# Reshaping a nanobody against a putative Se/S carrier protein

A lone leucine sat among the charged and polar side chains of our site, a mostly helical patch rich in lysine and arginine. The target was a putative Se/S carrier protein-like domain-containing protein from Chloroflexota, and the binder was a nanobody. Every structure and binding effect here came from computation rather than measurement.

The target sequence: MAKTFSVLLFHTSSHAIRAEKLLEEKGTACKLIPVPRHLSSDCGVCVRVRRQDRDKAEKLLEGAGVEVVEVHDL

The starting nanobody: QVQLQESGGGLVQAGGSLRLSCAASGSISSDYTLTWYRQAPGKQREWVATMLSSGSTYYASSVEGRFTLSRDNAKNTVYLQMNSLKPEDTAVYYCNLYQDGEDYWGQGTQVTVSS

Backbone model:
């Protein structure tokens, strides 16, 4: 079954906001959204990306020193 | 306006090599991101490799060490050198240019790796 989006979880809302900005600047469409209710997180916001960009987003954030705590396909 | 043209796909035996090209024309920004994706029949499109306008490169784990990005700025062309090809690399390869908040896509080029 195809998954349309993935969410990246972070330690703090500041990490999530920074990640969203970095991904947009580096050519990855993304959106800051409330953490889906079925997931548990240290903060209430996460970054949603297209499923095709899940691995790209992780690599870009790693290269910029922004730690991703968990990744979930929706 | 940007137009992208992929080329270089074809049929190759496992272990072989191909070089894909993505030639861009039109108004290319100094701040762009060029990404290769691939899609096999019945599968979701997946990320392969990304080059930032700075020249920094990033690769999916499944291709790292085998695929290499390079570019020729005089030709506005980015290349994907694919070595040690495997049957699981068989897909249509698409280039995408992201600039000024917009995605531009090429038509795709077929890569087929026979065992």

Each round was compared with the working design, the best one up to that point.

## Round 1: p.Glu102Arg

We began in the binder's CDR3, where p.Glu102Arg reversed the charge of a residue that had no steady target contact. Computed binding went down sharply, and the complex could no longer be modelled reliably. No lost contact explained this, though added positive charge may have suited such a basic site poorly.

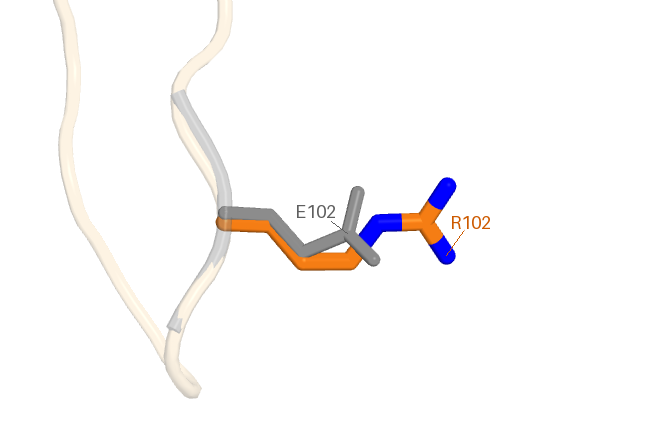
Here p.Glu102Arg is laid onto the earlier pose, old side chain gray and new orange, with no target residue (otherwise blue) close enough to draw. Throughout, dashed lines are the polar contacts of just the one model drawn; the text counts only contacts that most of the models share.

## Round 2: p.Thr33Val and p.Glu102Val

In CDR1, p.Thr33Val replaced a threonine that hydrogen-bonded to the backbone of target Lys26 and rested against Lys26 and Gly27. Alongside it, p.Glu102Val removed the noncontacting glutamate. The predicted effect was strongly negative. No dependable pose emerged, and the lost hydroxyl, the lost charge or both could have been responsible.

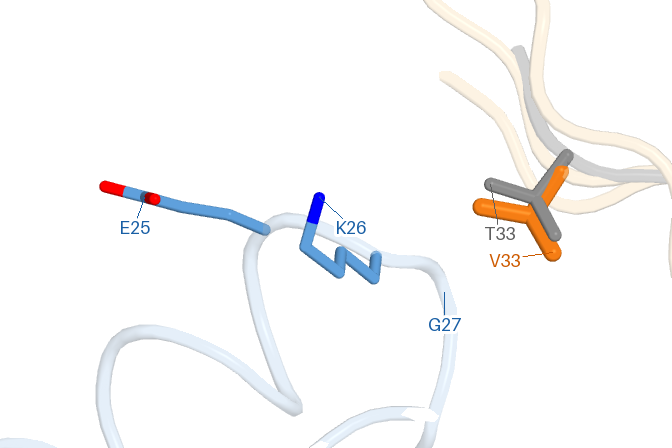
The p.Thr33Val substitution is overlaid on the earlier pose beside target Glu25, Lys26 and Gly27.

## Round 3: p.Leu52Tyr and p.Tyr58Asp

Over in CDR2, p.Leu52Tyr enlarged a residue lying against target Lys26, while p.Tyr58Asp took a ring away from target Leu60, our lone leucine. Predicted affinity rose, and this became the working design.

Binder Tyr52 still leaned on Lys26, whereas Asp58 only grazed target Lys59 and Leu60. Binder Thr50 and Tyr59 gained contacts, while Thr33 and Tyr37 each lost a hydrogen bond. A broader surface against the lysine may have helped, as may an acid near basic residues.

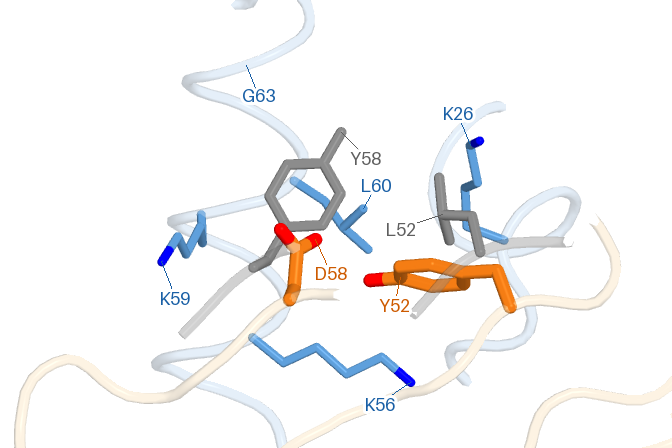
Both p.Leu52Tyr and p.Tyr58Asp appear with target Lys26, Lys56, Lys59, Leu60 and Gly63.

## Round 4: p.Tyr52Pro and p.Asp58Asn

At those same positions, p.Tyr52Pro removed the ring beside target Lys26, and p.Asp58Asn neutralized the aspartate skimming Lys59 and Leu60. Computed binding stayed about level, so the working design stood.

Binder Pro52 made no lasting contact, and Trp47 lost its backbone hydrogen bond with target Gln52. However, Asn58 settled against target Leu60 and binder Thr35 hydrogen-bonded to Lys56, so gains and losses perhaps cancelled.

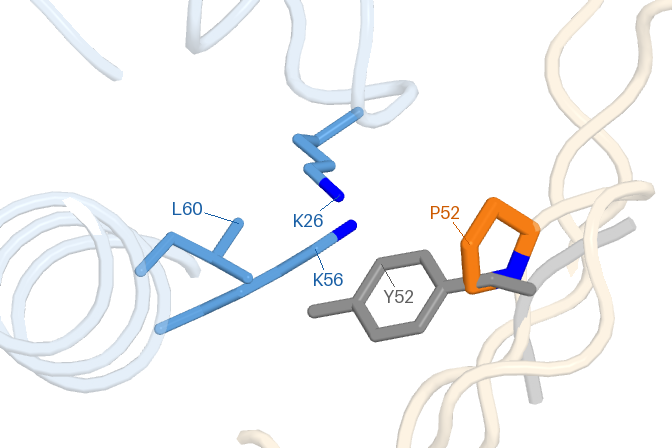
The p.Tyr52Pro substitution is shown with target Lys26, Lys56 and Leu60.

## Round 5: p.Asp103Glu

Back in CDR3, Asp103 formed a salt bridge with target Arg50, on a strand, and p.Asp103Glu lengthened that acid by one methylene. This was predicted to stabilize the complex and was carried forward.

The bridge remained, although binder Gln44 and Thr50 lost some packing. Glutamate's extra reach and flexibility probably let it meet the arginine more comfortably.

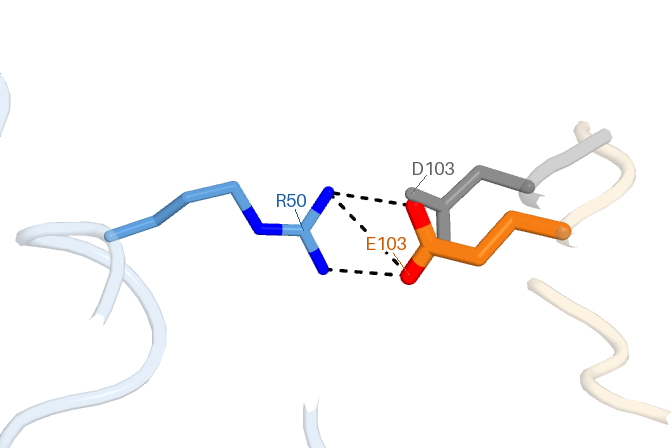
The p.Asp103Glu substitution is shown with target Arg50.

## Round 6: p.Thr33Glu and p.Asp58Tyr

By now, binder Thr33 only brushed target Lys26 and Gly27, and Asp58 lay against target Lys59. With p.Thr33Glu and p.Asp58Tyr, CDR1 gained an acid and CDR2 gave one up. The predicted effect was roughly neutral, and the pair was set aside.

Glu33 formed a salt bridge with target Lys56, and Tyr58 returned to Leu60. Binder Glu46 also came near target Asp55, where repulsion may have offset the new attractions.

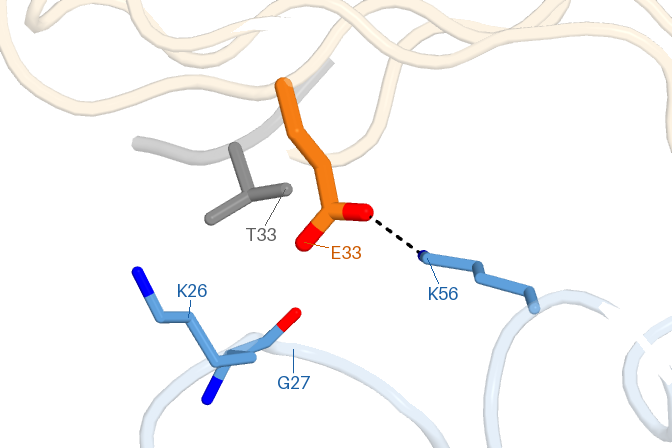
Target Lys26, Gly27 and Lys56 are drawn around p.Thr33Glu.

## Round 7: p.Asp58Tyr and p.Tyr98Gly

Again p.Asp58Tyr replaced the aspartate against target Lys59, this time with p.Tyr98Gly, which removed a CDR3 ring resting on target Gly27. Computed binding went up, and both substitutions entered the working design.

Tyr58 covered target Leu60, while Gly98 had no steady partner. Hydrogen bonds appeared from binder Arg45 to target Gln52 and from binder Tyr52 to the Lys26 backbone. The interface may have seated better, though neither substitution could be credited alone.

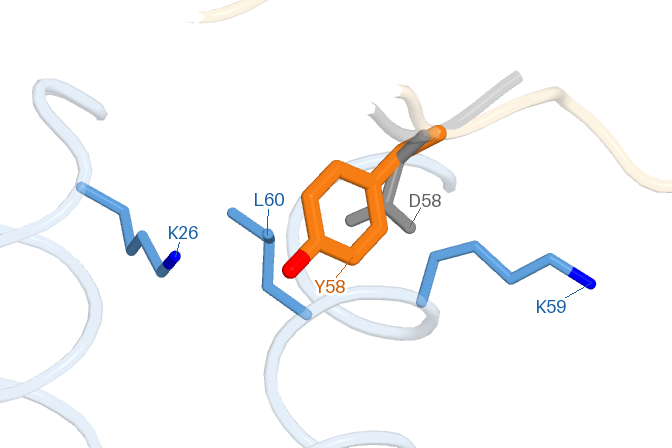
The p.Asp58Tyr substitution appears with target Lys26, Lys59 and Leu60.

## Round 8: p.Thr33Arg and p.Tyr58Gln

Next, p.Thr33Arg put a long cation where threonine lightly touched target Lys26, and p.Tyr58Gln exchanged the ring on Leu60 for an amide. Predicted affinity fell steeply, and neither was kept.

Arg33 hydrogen-bonded to the backbone of target Gly27 and Gln58 still reached Leu60, but binder Tyr52 lost its hydrogen bond. Positive charge near lysines and poorer cover for the leucine were both plausible costs.

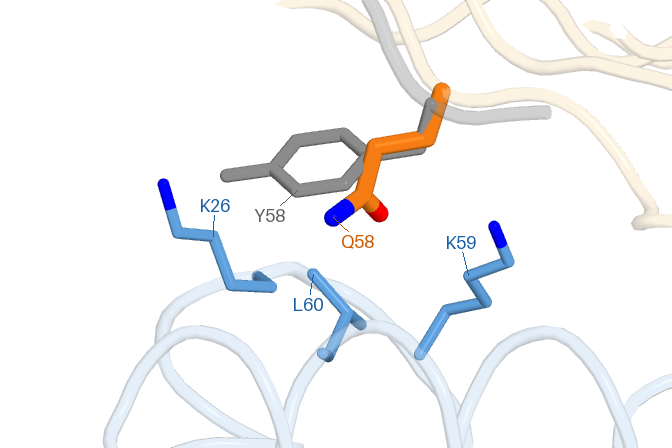
Target Lys26, Lys59 and Leu60 accompany p.Tyr58Gln.

## Round 9: p.Tyr52Leu

What about restoring the original leucine? The substitution p.Tyr52Leu removed the tyrosine that both lay along target Lys26 and hydrogen-bonded to its backbone. It was predicted to impair binding, so tyrosine stayed.

Leucine preserved the packing but had no hydroxyl to offer, and binder Arg45 lost its bond to target Gln52. Nonpolar contact apparently supplied only part of what tyrosine did.

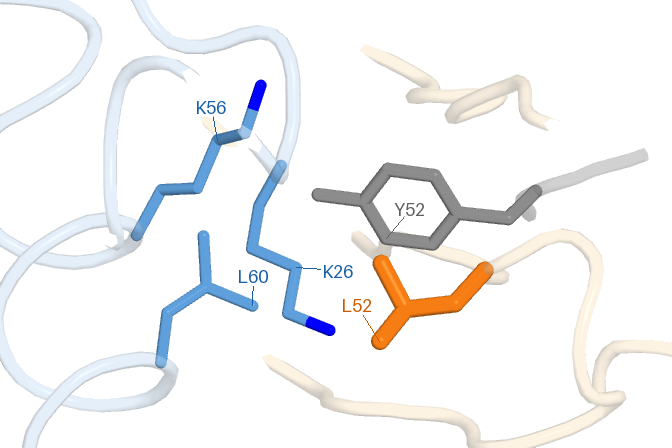
The p.Tyr52Leu substitution is drawn with target Lys26, Lys56 and Leu60.

## Round 10: p.Thr33Ile and p.Glu103Arg

Here p.Thr33Ile added nonpolar bulk at the glancing contact with target Lys26, while p.Glu103Arg reversed the charge paired with target Arg50. Together they were predicted to destabilize the complex severely, and were dropped.

No trustworthy pose remained to inspect. Facing arginine with arginine was a likely penalty, but the isoleucine could also have contributed.

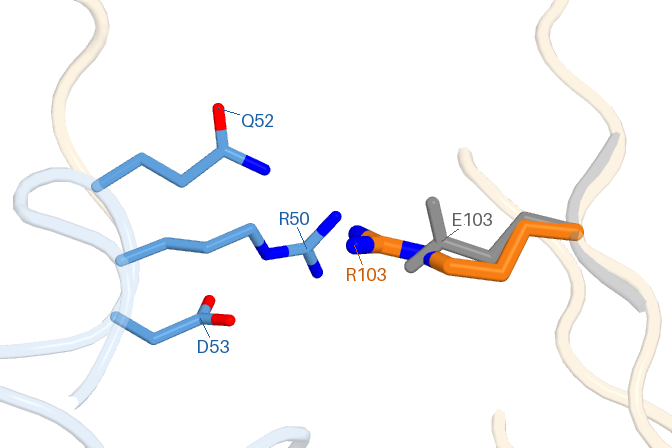
The p.Glu103Arg substitution is laid onto the earlier pose with target Arg50, Gln52 and Asp53.

## Round 11: p.Tyr52Phe

With p.Tyr52Phe, the binder kept its ring against target Lys26 and shed only the hydroxyl bonded to that residue's backbone. Computed binding went down, leaving the working design unchanged.

Phenylalanine contacted both Lys26 and Leu60 on the target, yet the hydrogen bond was gone. So small a chemical difference suggested that the hydroxyl itself mattered.

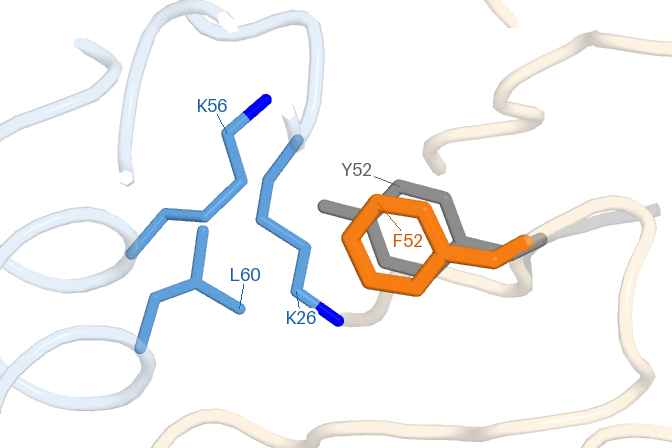
Target Lys26, Lys56 and Leu60 are shown around p.Tyr52Phe.

## Round 12: p.Tyr52His

Then p.Tyr52His put a smaller, polar ring in place of the tyrosine bonded to target Lys26. The predicted effect was large and negative, and tyrosine was retained.

The variant could not be placed on the target with confidence. Histidine may have been too short to reproduce the hydrogen bond and too polar to pack like leucine or phenylalanine.

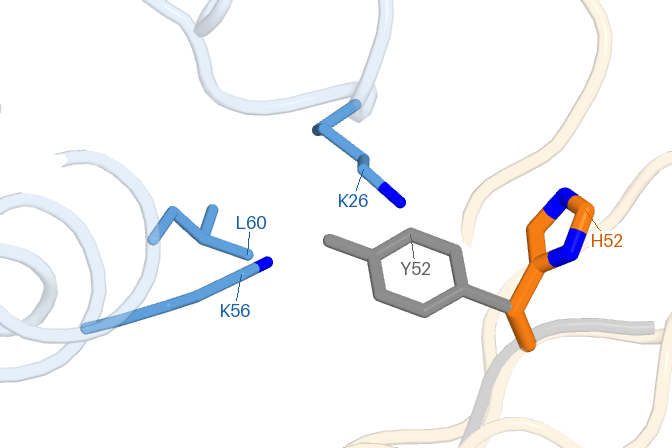
The p.Tyr52His substitution is superimposed on the earlier pose near target Lys26, Lys56 and Leu60.

## Round 13: p.Thr33Val

This time p.Thr33Val came alone, swapping hydroxyl for methyl on a residue that scarcely reached target Lys26. Predicted affinity fell a long way, so threonine stayed.

Valine actually nestled against Lys26, while binder Gln44 lost its packing with target Arg51. Those contacts hardly explained so large a drop; perhaps the hydroxyl supported the shape or hydration of CDR1.

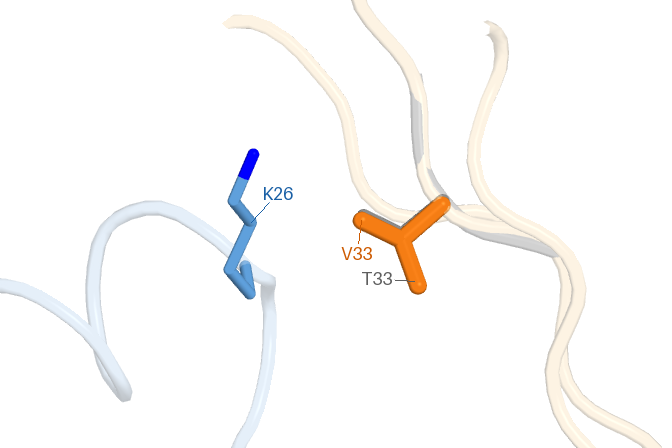
The p.Thr33Val substitution appears beside target Lys26, with the old binder laid onto the new pose.

## Round 14: p.Thr35Ile

Two residues along, p.Thr35Ile replaced another CDR1 threonine, this one in faint contact with target Lys56. The change was predicted to impair binding greatly and was discarded.

Modelling gave no convincing arrangement of the complex. A larger, nonpolar side chain might have crowded the lysine or deprived its charged tip of polar surroundings.

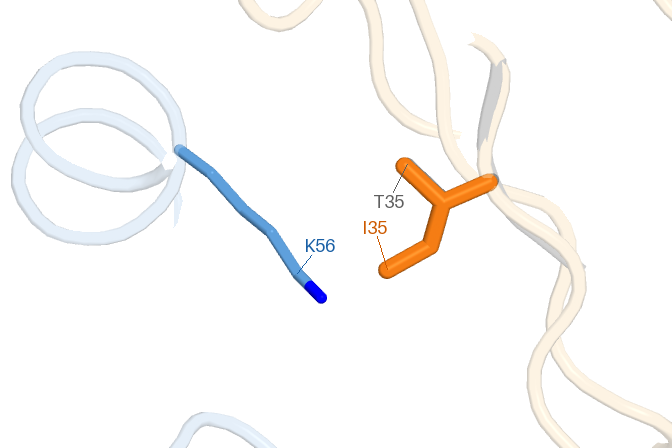
The p.Thr35Ile substitution is overlaid on the earlier pose beside target Lys56.

## Round 15: p.Tyr52Asp and p.Tyr59Leu

In CDR2, p.Tyr52Asp placed an acid where tyrosine held target Lys26, and p.Tyr59Leu altered a residue that just skimmed target Lys59. The predicted effect was negative, and neither went forward.

Asp52 formed a salt bridge with Lys26, Leu59 remained marginal, and binder Thr35 bonded to target Lys56. However, binder Arg45 and Trp47 both lost hydrogen bonds with target Gln52. The new attractions seemingly could not repay those losses and that of the tyrosine's bond.

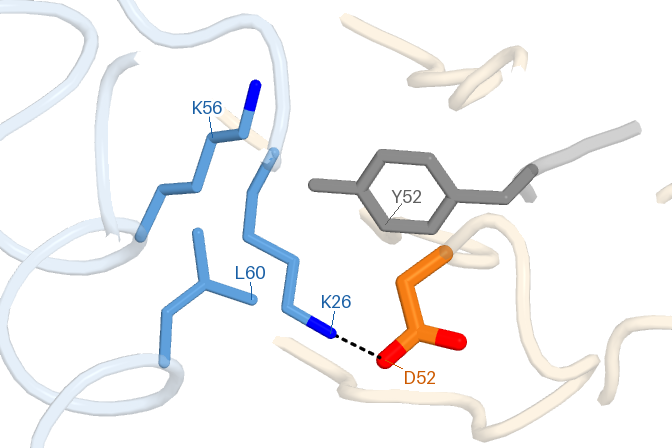
The p.Tyr52Asp substitution is pictured with target Lys26, Lys56 and Leu60.

## Round 16: p.Tyr58Gly

The substitution p.Tyr58Gly stripped away the CDR2 side chain covering target Leu60. It was predicted to destabilize the complex and was not adopted.

Glycine made no steady contact, and binder Tyr52 lost its hydrogen bond to target Lys26. The ring may therefore have both shielded the leucine and steadied its neighbour, although glycine's flexibility could also have loosened the loop.

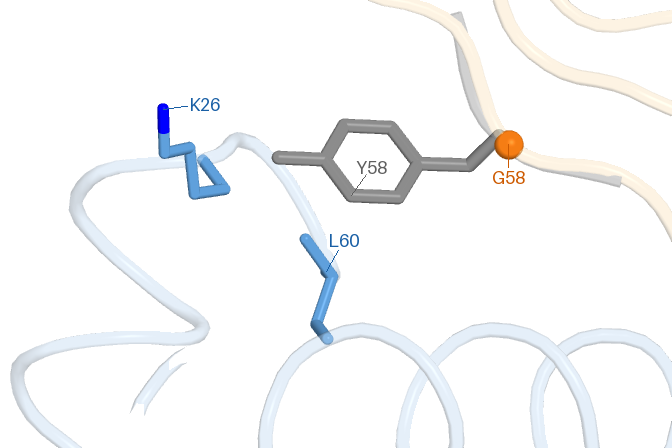
Target Lys26 and Leu60 are drawn with p.Tyr58Gly.

## The design with p.Leu52Tyr, p.Tyr98Gly and p.Asp103Glu

The best design overall came from round 7. It carried p.Leu52Tyr, p.Tyr98Gly and p.Asp103Glu, with position 58 back at its original tyrosine. Its computed binding was far above that of the start, and its interface was modelled with confidence.

The final sequence: QVQLQESGGGLVQAGGSLRLSCAASGSISSDYTLTWYRQAPGKQREWVATMYSSGSTYYASSVEGRFTLSRDNAKNTVYLQMNSLKPEDTAVYYCNLGQDGEEYWGQGTQVTVSS

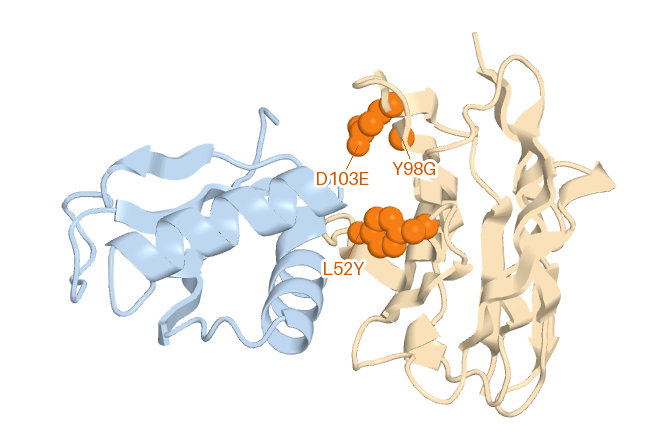
The whole final complex is shown with the target pale blue, the binder pale orange and side chains that differ from the start as orange spheres.

So what did this target want? The predictions favored tyrosine at binder position 52, with a ring to lie along target Lys26 and a hydroxyl to reach its backbone. They favored another tyrosine at 58 over target Leu60, and glutamate rather than aspartate at 103, facing target Arg50. Position 98 needed no ring, although glycine was never tested alone.

The binder's framework carried the rest and was never varied: Tyr37, Gln44, Arg45 and Trp47 engaged the target helix running from Arg51 through Lys59, and binder Glu64 paired with Lys59.

The predictions also favored keeping the small, polar threonines at binder positions 33 and 35, however slight their contacts. They argued against nonpolar replacements there, and against adding arginine near this basic surface, since every variant with it at 33, 102 or 103 suffered a large fall in computed binding.